# A nanobody against a Microbacterium DUF3846 protein

The starting design is a nanobody (VHH) of 120 residues that sits across the strands and neighbouring loops of a DUF3846 domain-containing protein from Microbacterium.

Target sequence: MVQGIIIPADNTAPLRTSMLDSLEDCQRAVGGWIEAVDIPDLGVTMYVNDEGLIRDLPFNRRATFLWRFHVPQARDARLVGDVAVVGLTDDEGENTELPIELGRRLVEPGVYRVRTREHGGSRWHEEPIDRDDYLETVVWAALLQEMSPALEVRIERVEDESDQP

Starting design: QLQLVESGGGLVQAGGSLRLSCTASGFSRRMGWFRQGPGKEREFVASIHLSLNVTYYADSVKGRFTISRDNAKNTLYLQMNSLKSEDTAVYYCAAEQKRGNSRGFYPDYWGKGTRVTVSS

Predicted structure:
Amino acid sequence: MVQGIIIPADNTAPLRTSMLDSLEDCQRAVGGWIEAVDIPDLGVTMYVNDEGLIRDLPFNRRATFLWRFHVPQARDARLVGDVAVVGLTDDEGENTELPIELGRRLVEPGVYRVRTREHGGSRWHEEPIDRDDYLETVVWAALLQEMSPALEVRIERVEDESDQP
Amino acid sequence: QLQLVESGGGLVQAGGSLRLSCTASGFSRRMGWFRQGPGKEREFVASIHLSLNVTYYADSVKGRFTISRDNAKNTLYLQMNSLKSEDTAVYYCAAEQKRGNSRGFYPDYWGKGTRVTVSS
Repeated sequence: MVQGIIIPADNTAPLRTSMLDSLEDCQRAVGGWIEAVDIPDLGVTMYVNDEGLIRDLPFNRRATFLWRFHVPQARDARLVGDVAVVGLTDDEGENTELPIELGRRLVEPGVYRVRTREHGGSRWHEEPIDRDDYLETVVWAALLQEMSPALEVRIERVEDESDQP
Repeated sequence: QLQLVESGGGLVQAGGSLRLSCTASGFSRRMGWFRQGPGKEREFVASIHLSLNVTYYADSVKGRFTISRDNAKNTLYLQMNSLKSEDTAVYYCAAEQKRGNSRGFYPDYWGKGTRVTVSS
């Protein structure tokens, strides 16, 4: 059994965990015909709706900017409807488990920062982004990258100091 | 029945440019270009997923070729720059209309092709 995550197109709706073992499970979760797109840097495959030319589905801001931020070929992409996320599919095309750390980021609140650096520079600067939601941080980072192509943009999770003895 | 009509092929000197056009008679999920050079098998050149607005290119043409679409005219373009003799081929417009699995470009409609000859 493969646990994945649903990113609803409704930006006010929380992400949901779901069992996404088969392509049919992913089609059901998305509510239509799907395309598989990879985000290798995150170790995931997203199943996205591919009917946007014939159905009036709402724009999925969070999934769209997650893809755009990590995949240069997706720069002009526009995703609509609910999106299903699993671990990167294997060489036989089977779904795999979502990476544990990414799963935690997606569903648990945290403290996230955006950092920037001039290309070729050595020093990272912290942007004043005060967010506890990973995907909202990704949206901001993606927009910043698009507006300031001379900058390298990264997202960091602020470590919790709870490991003090 | 979806019909695809290519145009824009011709003779061009190495280093030159051509733009191919393909007018489609109806809806498609993906469209793209394949080519077949002398003595070679037909090979993928470029494609676009129309609803996602995402483009894909063969390594041999990245940076030199650009695929685009005019939705109002239902026309697909292939801008070919910095042409090389190796680009000499018949170029086929292709479209995928049937629904299927979630990966890859598997055309179920083909144009008749337009010839591109790159002279040295």

Residues are numbered sequentially along each chain, not by an antibody scheme. All structures are computed, and whether binding rises or falls is a prediction that no measurement has checked.

The binder's R29, R30, R99 and R103 form salt bridges with the target's D50, E35, E51 and D38, respectively. In CDR2, binder L52 and V54 lie against target W67 and its neighbours, while in CDR1, F27 rests on target L53 and I54. Backbone hydrogen bonds join binder L52 to target R78 and binder S102 to target A36. Each mutant is made from and compared with the baseline, the best design so far.

## CDR3 and the target strand beside W33

The binder mutations K98L and G100S together reduce predicted binding sharply. In the baseline, K98 has no lasting contact with the target and G100 only grazes target W33. The mutant cannot be placed reliably, so contacts do not explain the loss, and neither mutation can be singled out. Both are dropped.

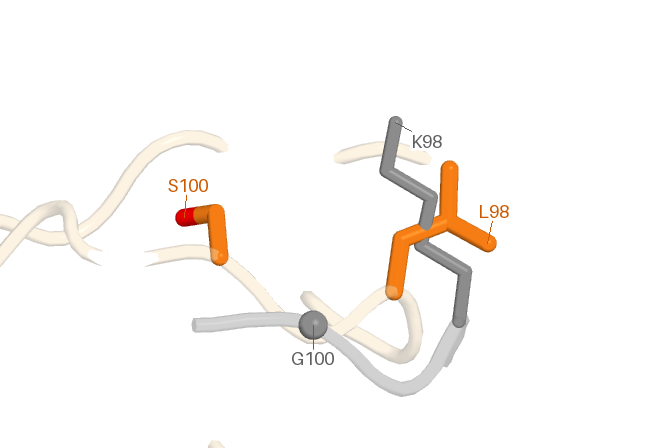
Binder K98L and G100S, with old side chains in gray and new ones in orange; target residues, blue in other close-ups, are too distant to be drawn. Each close-up shows one of several predicted models, with close polar atoms joined by dashes; some don't hold up in repeat predictions, and the text doesn't count them.

With R99G and G100S, the nanobody is less likely to bind, by the model. R99 lies against target W33 and pairs with target E51, whereas glycine keeps only a faint contact with W33. S100 merely brushes target W33, I34 and E35, and binder S102 loses its contact with E35. Removing the arginine is a plausible cause, though G100S may contribute. The baseline stays.

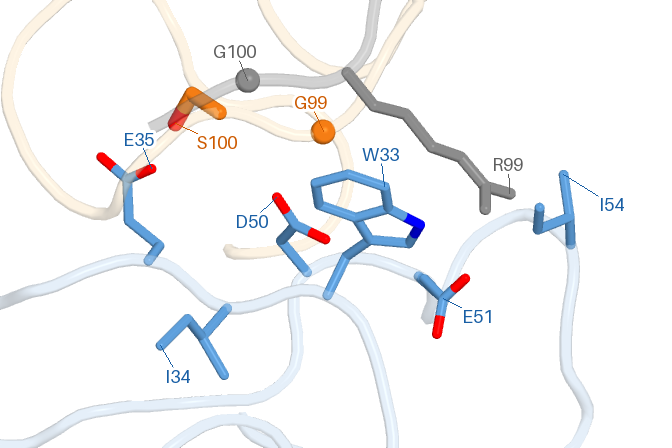
Binder R99G and G100S beside target W33, I34, E35 and E51.

G100K with S102I improves predicted binding. K100 makes no steady contact, where glycine grazed target W33. I102 keeps the backbone hydrogen bond to target A36 and exchanges serine's contact with E35 for contacts with target L23, I34, A36 and Y47. A branched hydrocarbon suits this largely nonpolar patch, although this mutant alone cannot divide the credit. Both mutations enter the baseline.

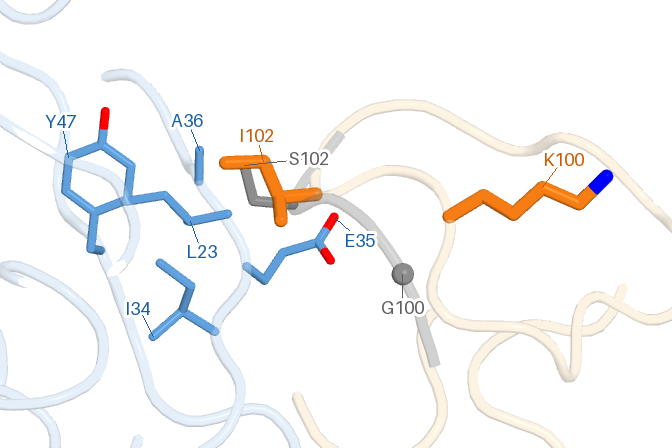
Binder S102I and G100K, with target L23, I34, E35, A36 and Y47.

R99Q brings a large drop in predicted binding. In the new baseline, R99 rests on target W33 and forms its salt bridge with D50. Glutamine keeps W33 and reaches target I34, hydrogen bonding to its backbone, but cannot supply the charge. Binder R29 also gains contacts with W33 and I34, while binder L52 loses target W67 and its backbone bond to R78. The cost may lie in this wider rearrangement as well as the missing salt bridge. R99 is retained.

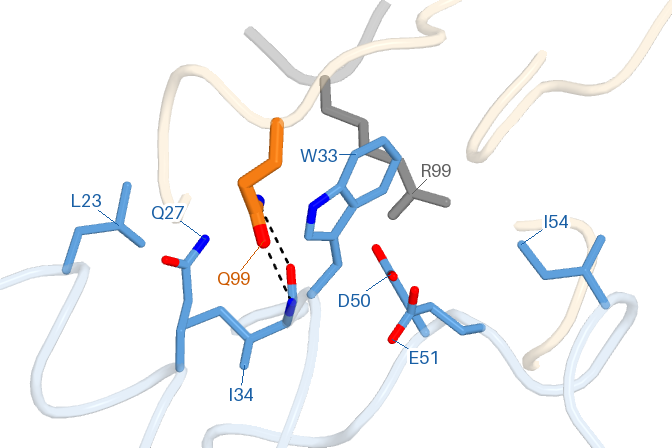
Binder R99Q near target W33, I34, D50 and E51.

The I102R mutant is far less likely to bind, by the model, and is set aside. Its position on the target is uncertain, so no new contacts can be described. Isoleucine sits among target L23, I34, A36 and Y47, and a long, charged side chain is presumably a poor match for that patch, despite the acidic residues nearby.

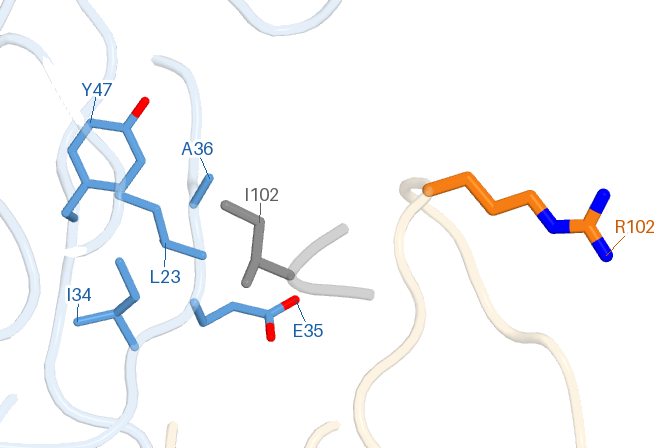
Binder I102R laid onto the baseline's pose, with target L23, I34, A36 and Y47.

## The acidic residues and neighbouring surfaces

Combining R29H with R103H greatly reduces predicted binding. In the baseline, R29 pairs with target E35 and D50, while R103 contacts target A36, pairs with D38 and hydrogen bonds to T45 and T89. Histidine is shorter and mostly uncharged at neutral pH, so it probably cannot replace these interactions. The model finds no dependable placement, and the share of each mutation is unknown. Both arginines stay.

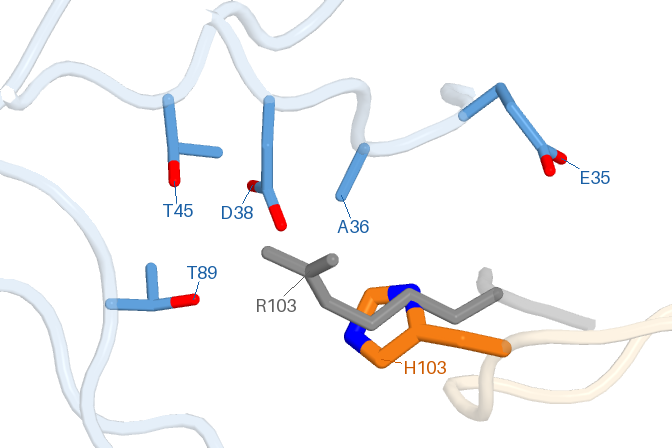
Binder R103H laid onto the baseline's pose, with target A36, D38, T45 and T89.

Predicted binding falls with S51T. Serine hydrogen bonds to the backbone of target D50 and G52. Threonine keeps the bond to D50 but touches G52 without bonding to it. Its extra methyl group may hinder a close fit against this loop, and the baseline keeps serine.

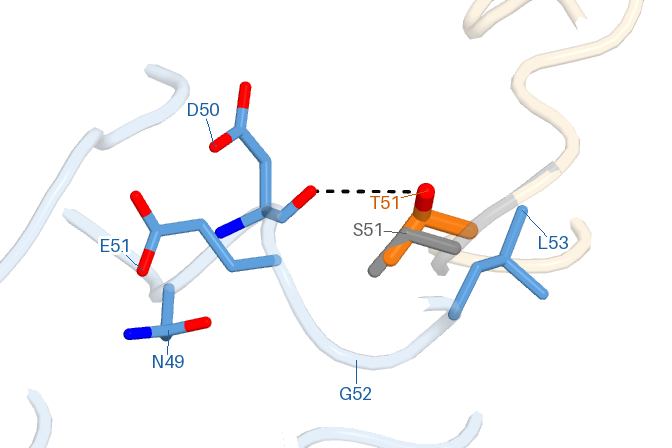
Binder S51T against target N49, D50, E51, G52 and L53.

The reversion I102S strongly reduces predicted binding. Serine preserves the backbone hydrogen bond to target A36 but gives up the nonpolar contacts with L23, I34, A36 and Y47. Because binder K100 is still present, this mutant isolates position 102 and points to isoleucine as the source of the earlier gain. I102 stays.

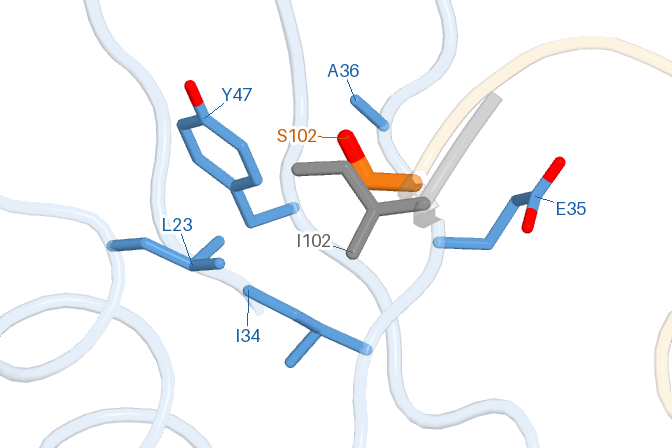
Binder I102S beside target L23, I34, A36 and Y47.

R29I leaves predicted binding essentially unchanged. The salt bridges to target E35 and D50 disappear, and isoleucine only skims D50. The contacts do not explain why this costs so little, but it shows that a salt bridge in a model need not bring a net benefit. The mutation is not carried forward.

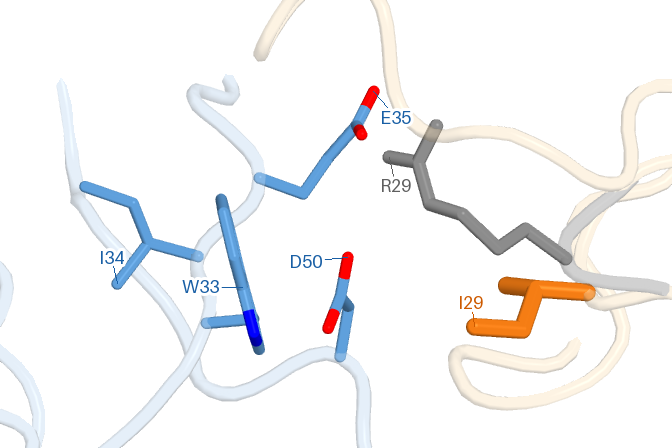
Binder R29I near target W33, I34, E35 and D50.

With F27L and L50I, the design is about as likely to bind as the baseline, by the model. Binder position 27 loses its contact with target L53, while position 50 goes from grazing L53 to resting against it. Binder S51 touches target G52 in place of hydrogen bonding to it. One nonpolar contact may offset the other, and neither mutation is kept.

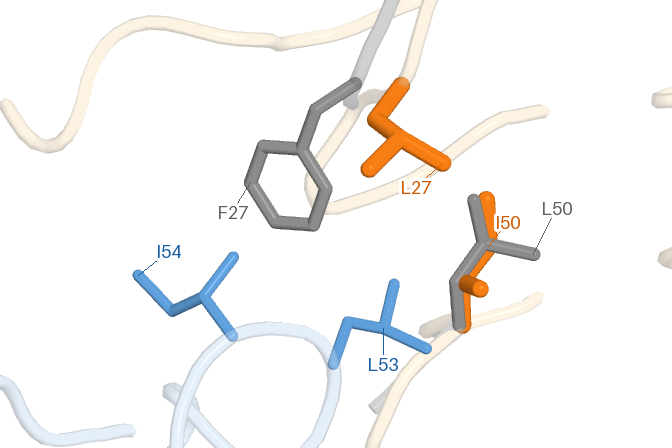
Binder F27L and L50I, with target L53 and I54.

N53K makes no appreciable difference to predicted binding. Asparagine hydrogen bonds to the backbone of target D76, whereas lysine lies against D76 without forming a salt bridge. Binder V54 loses target A77, and binder S51 trades its bond to target G52 for contacts with G52 and L53. These exchanges seem to balance, and N53 remains.

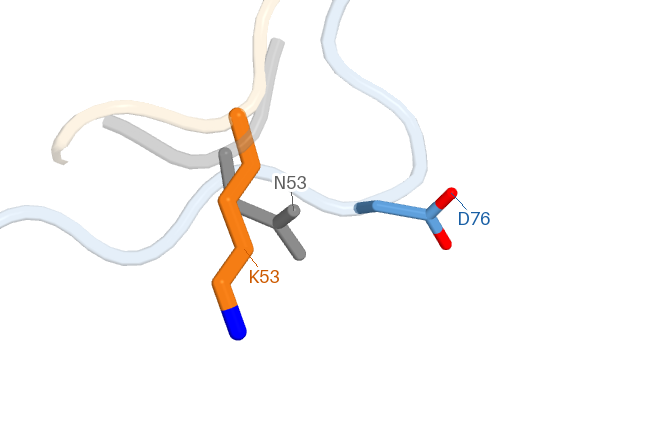
Binder N53K next to target D76.

Predicted binding also holds level with R29K and R99P. Lysine preserves the salt bridges to target E35 and D50 and lies closely against D50. Proline keeps the contact with target W33 but loses R99's salt bridge to D50, and binder S51 swaps its bond to target G52 for contact with L53. A charge at position 99 thus appears dispensable, at least in this pairing. The baseline does not change.

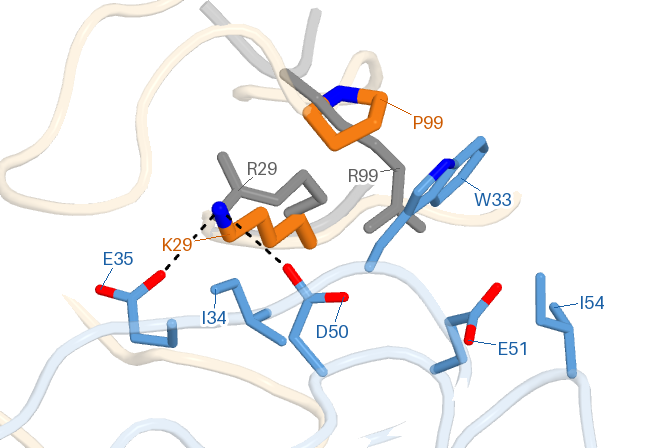
Binder R29K and R99P among target W33, E35, D50 and E51.

R29Q together with S51R makes binding much less likely, by the model. In the baseline, these positions supply salt bridges to target E35 and D50 and hydrogen bonds to the backbone of D50 and G52. The mutant has no trustworthy bound arrangement. Since R29I is tolerated and even S51T is not, a bulky arginine at 51 is the likelier cause, though it is not tested alone. Both mutations are discarded.

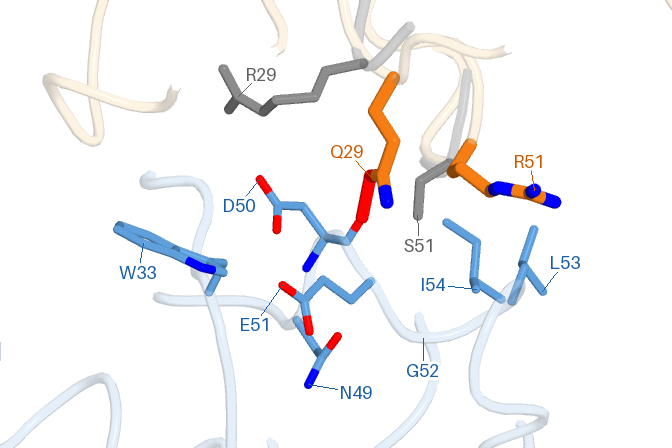
Binder S51R and R29Q, with target W33 and the stretch from N49 to I54.

## Around target D50, L53 and W67

F27V improves predicted binding. Phenylalanine rests against target L53, which the smaller valine hardly reaches, and binder L50 now settles against L53 instead. Binder S51 loses its hydrogen bond to target D50 but keeps the one to G52. Removing the ring may let the loops seat better, but F27L with L50I produces a similar exchange without a gain, so the contacts are only a partial explanation. V27 joins the baseline.

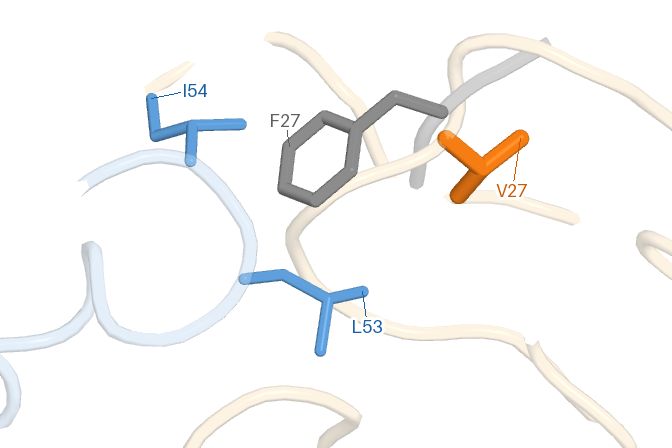
Binder F27V beside target L53 and I54.

A steep loss of predicted binding follows R99D. Aspartate retains only a marginal contact with target W33 and loses the salt bridge to D50, while binder L50 comes away from target L53. A negative charge near target D50 and E51 is probably repelled, and unlike proline, aspartate also fails to cover W33. Arginine is kept.

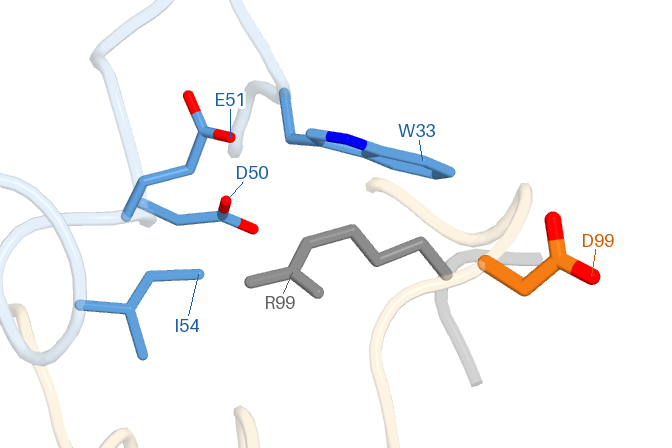
Binder R99D near target W33, D50, E51 and I54.

The S51N mutant is less likely to bind, by the model. Serine touches target D50 and bonds to the backbone of G52. Asparagine bonds to the backbone of target N49, G52 and L53 and contacts D50 and L53, yet binder H49 loses D50 and binder L50 loses L53. The larger side chain appears to win its hydrogen bonds at its neighbours' expense, and serine stays.

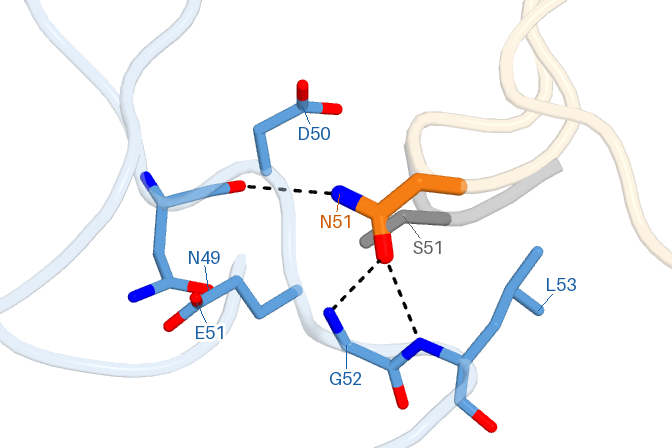
Binder S51N with target N49, D50, G52 and L53.

Pairing V54T with R103T lowers predicted binding by a wide margin. V54 lies against target W67 and A77, and R103 contacts target A36, pairs with D38 and bonds to T89. Threonine would bring a hydroxyl to the nonpolar site and remove both reach and charge at the other. Either could matter, as the mutant cannot be positioned with confidence. Neither is adopted.

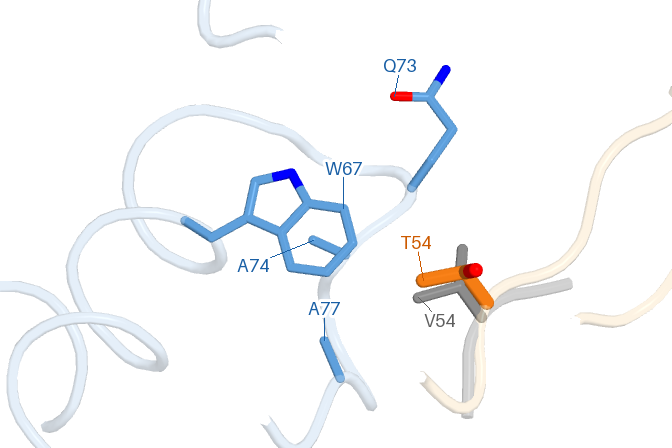
Binder V54T beside target W67, Q73, A74 and A77.

R29L reduces predicted binding and is not kept. Leucine touches target D50 but forfeits the salt bridges to E35 and D50. Binder S51 regains its bond to D50, while binder H49 and L50 lose target D50 and L53, respectively. Because R29I removes the same charge without penalty on the earlier baseline, the loss may reflect these disturbed neighbours more than the charge itself.

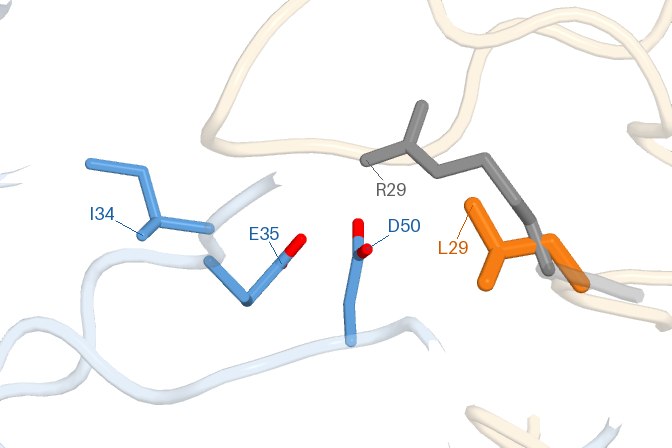
Binder R29L near target I34, E35 and D50.

## The whole interface

The best design carries F27V, G100K and S102I. Its predicted binding is greatly improved over the start, and its interface is modelled with moderate confidence.

Final design: QLQLVESGGGLVQAGGSLRLSCTASGVSRRMGWFRQGPGKEREFVASIHLSLNVTYYADSVKGRFTISRDNAKNTLYLQMNSLKSEDTAVYYCAAEQKRKNIRGFYPDYWGKGTRVTVSS

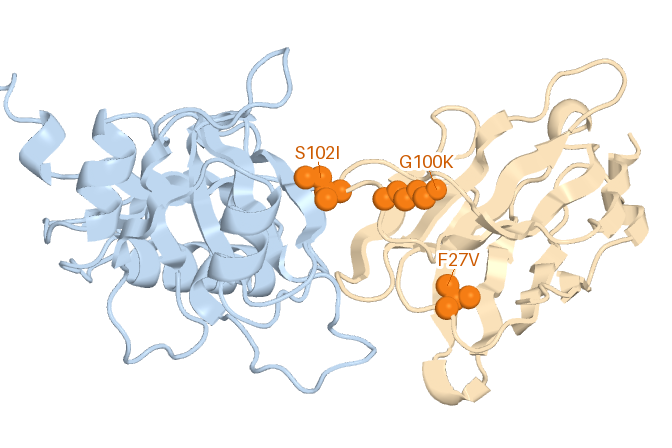
The final complex, with the target in pale blue, the binder in pale orange and the side chains of F27V, G100K and S102I as orange spheres.

The predictions most clearly favor a nonpolar side chain, here isoleucine, at binder position 102, covering target L23, I34, A36 and Y47 while its backbone bonds to A36. They also favor a small serine at 51 against the target's D50 loop, and valine over phenylalanine at 27, with binder L50 meeting target L53. At binder position 99, arginine both covers target W33 and pairs with D50, although proline is tolerated alongside R29K. Binder K100 has no demonstrated role.

Around these positions, the modelled interface sets binder R29, R30 and R103 against target D50, E35 and D38, and binder L52 and V54 against target W67. Position 29 accepts some replacements but not others. Support for R103 and V54 comes only from double mutants, and R30 and L52 are untested.

The predictions argue against serine or arginine at binder position 102, larger side chains at 51, and glutamine, aspartate or probably glycine at 99. They favor keeping the close fit of neighbouring residues over adding hydrogen bonds that disturb it.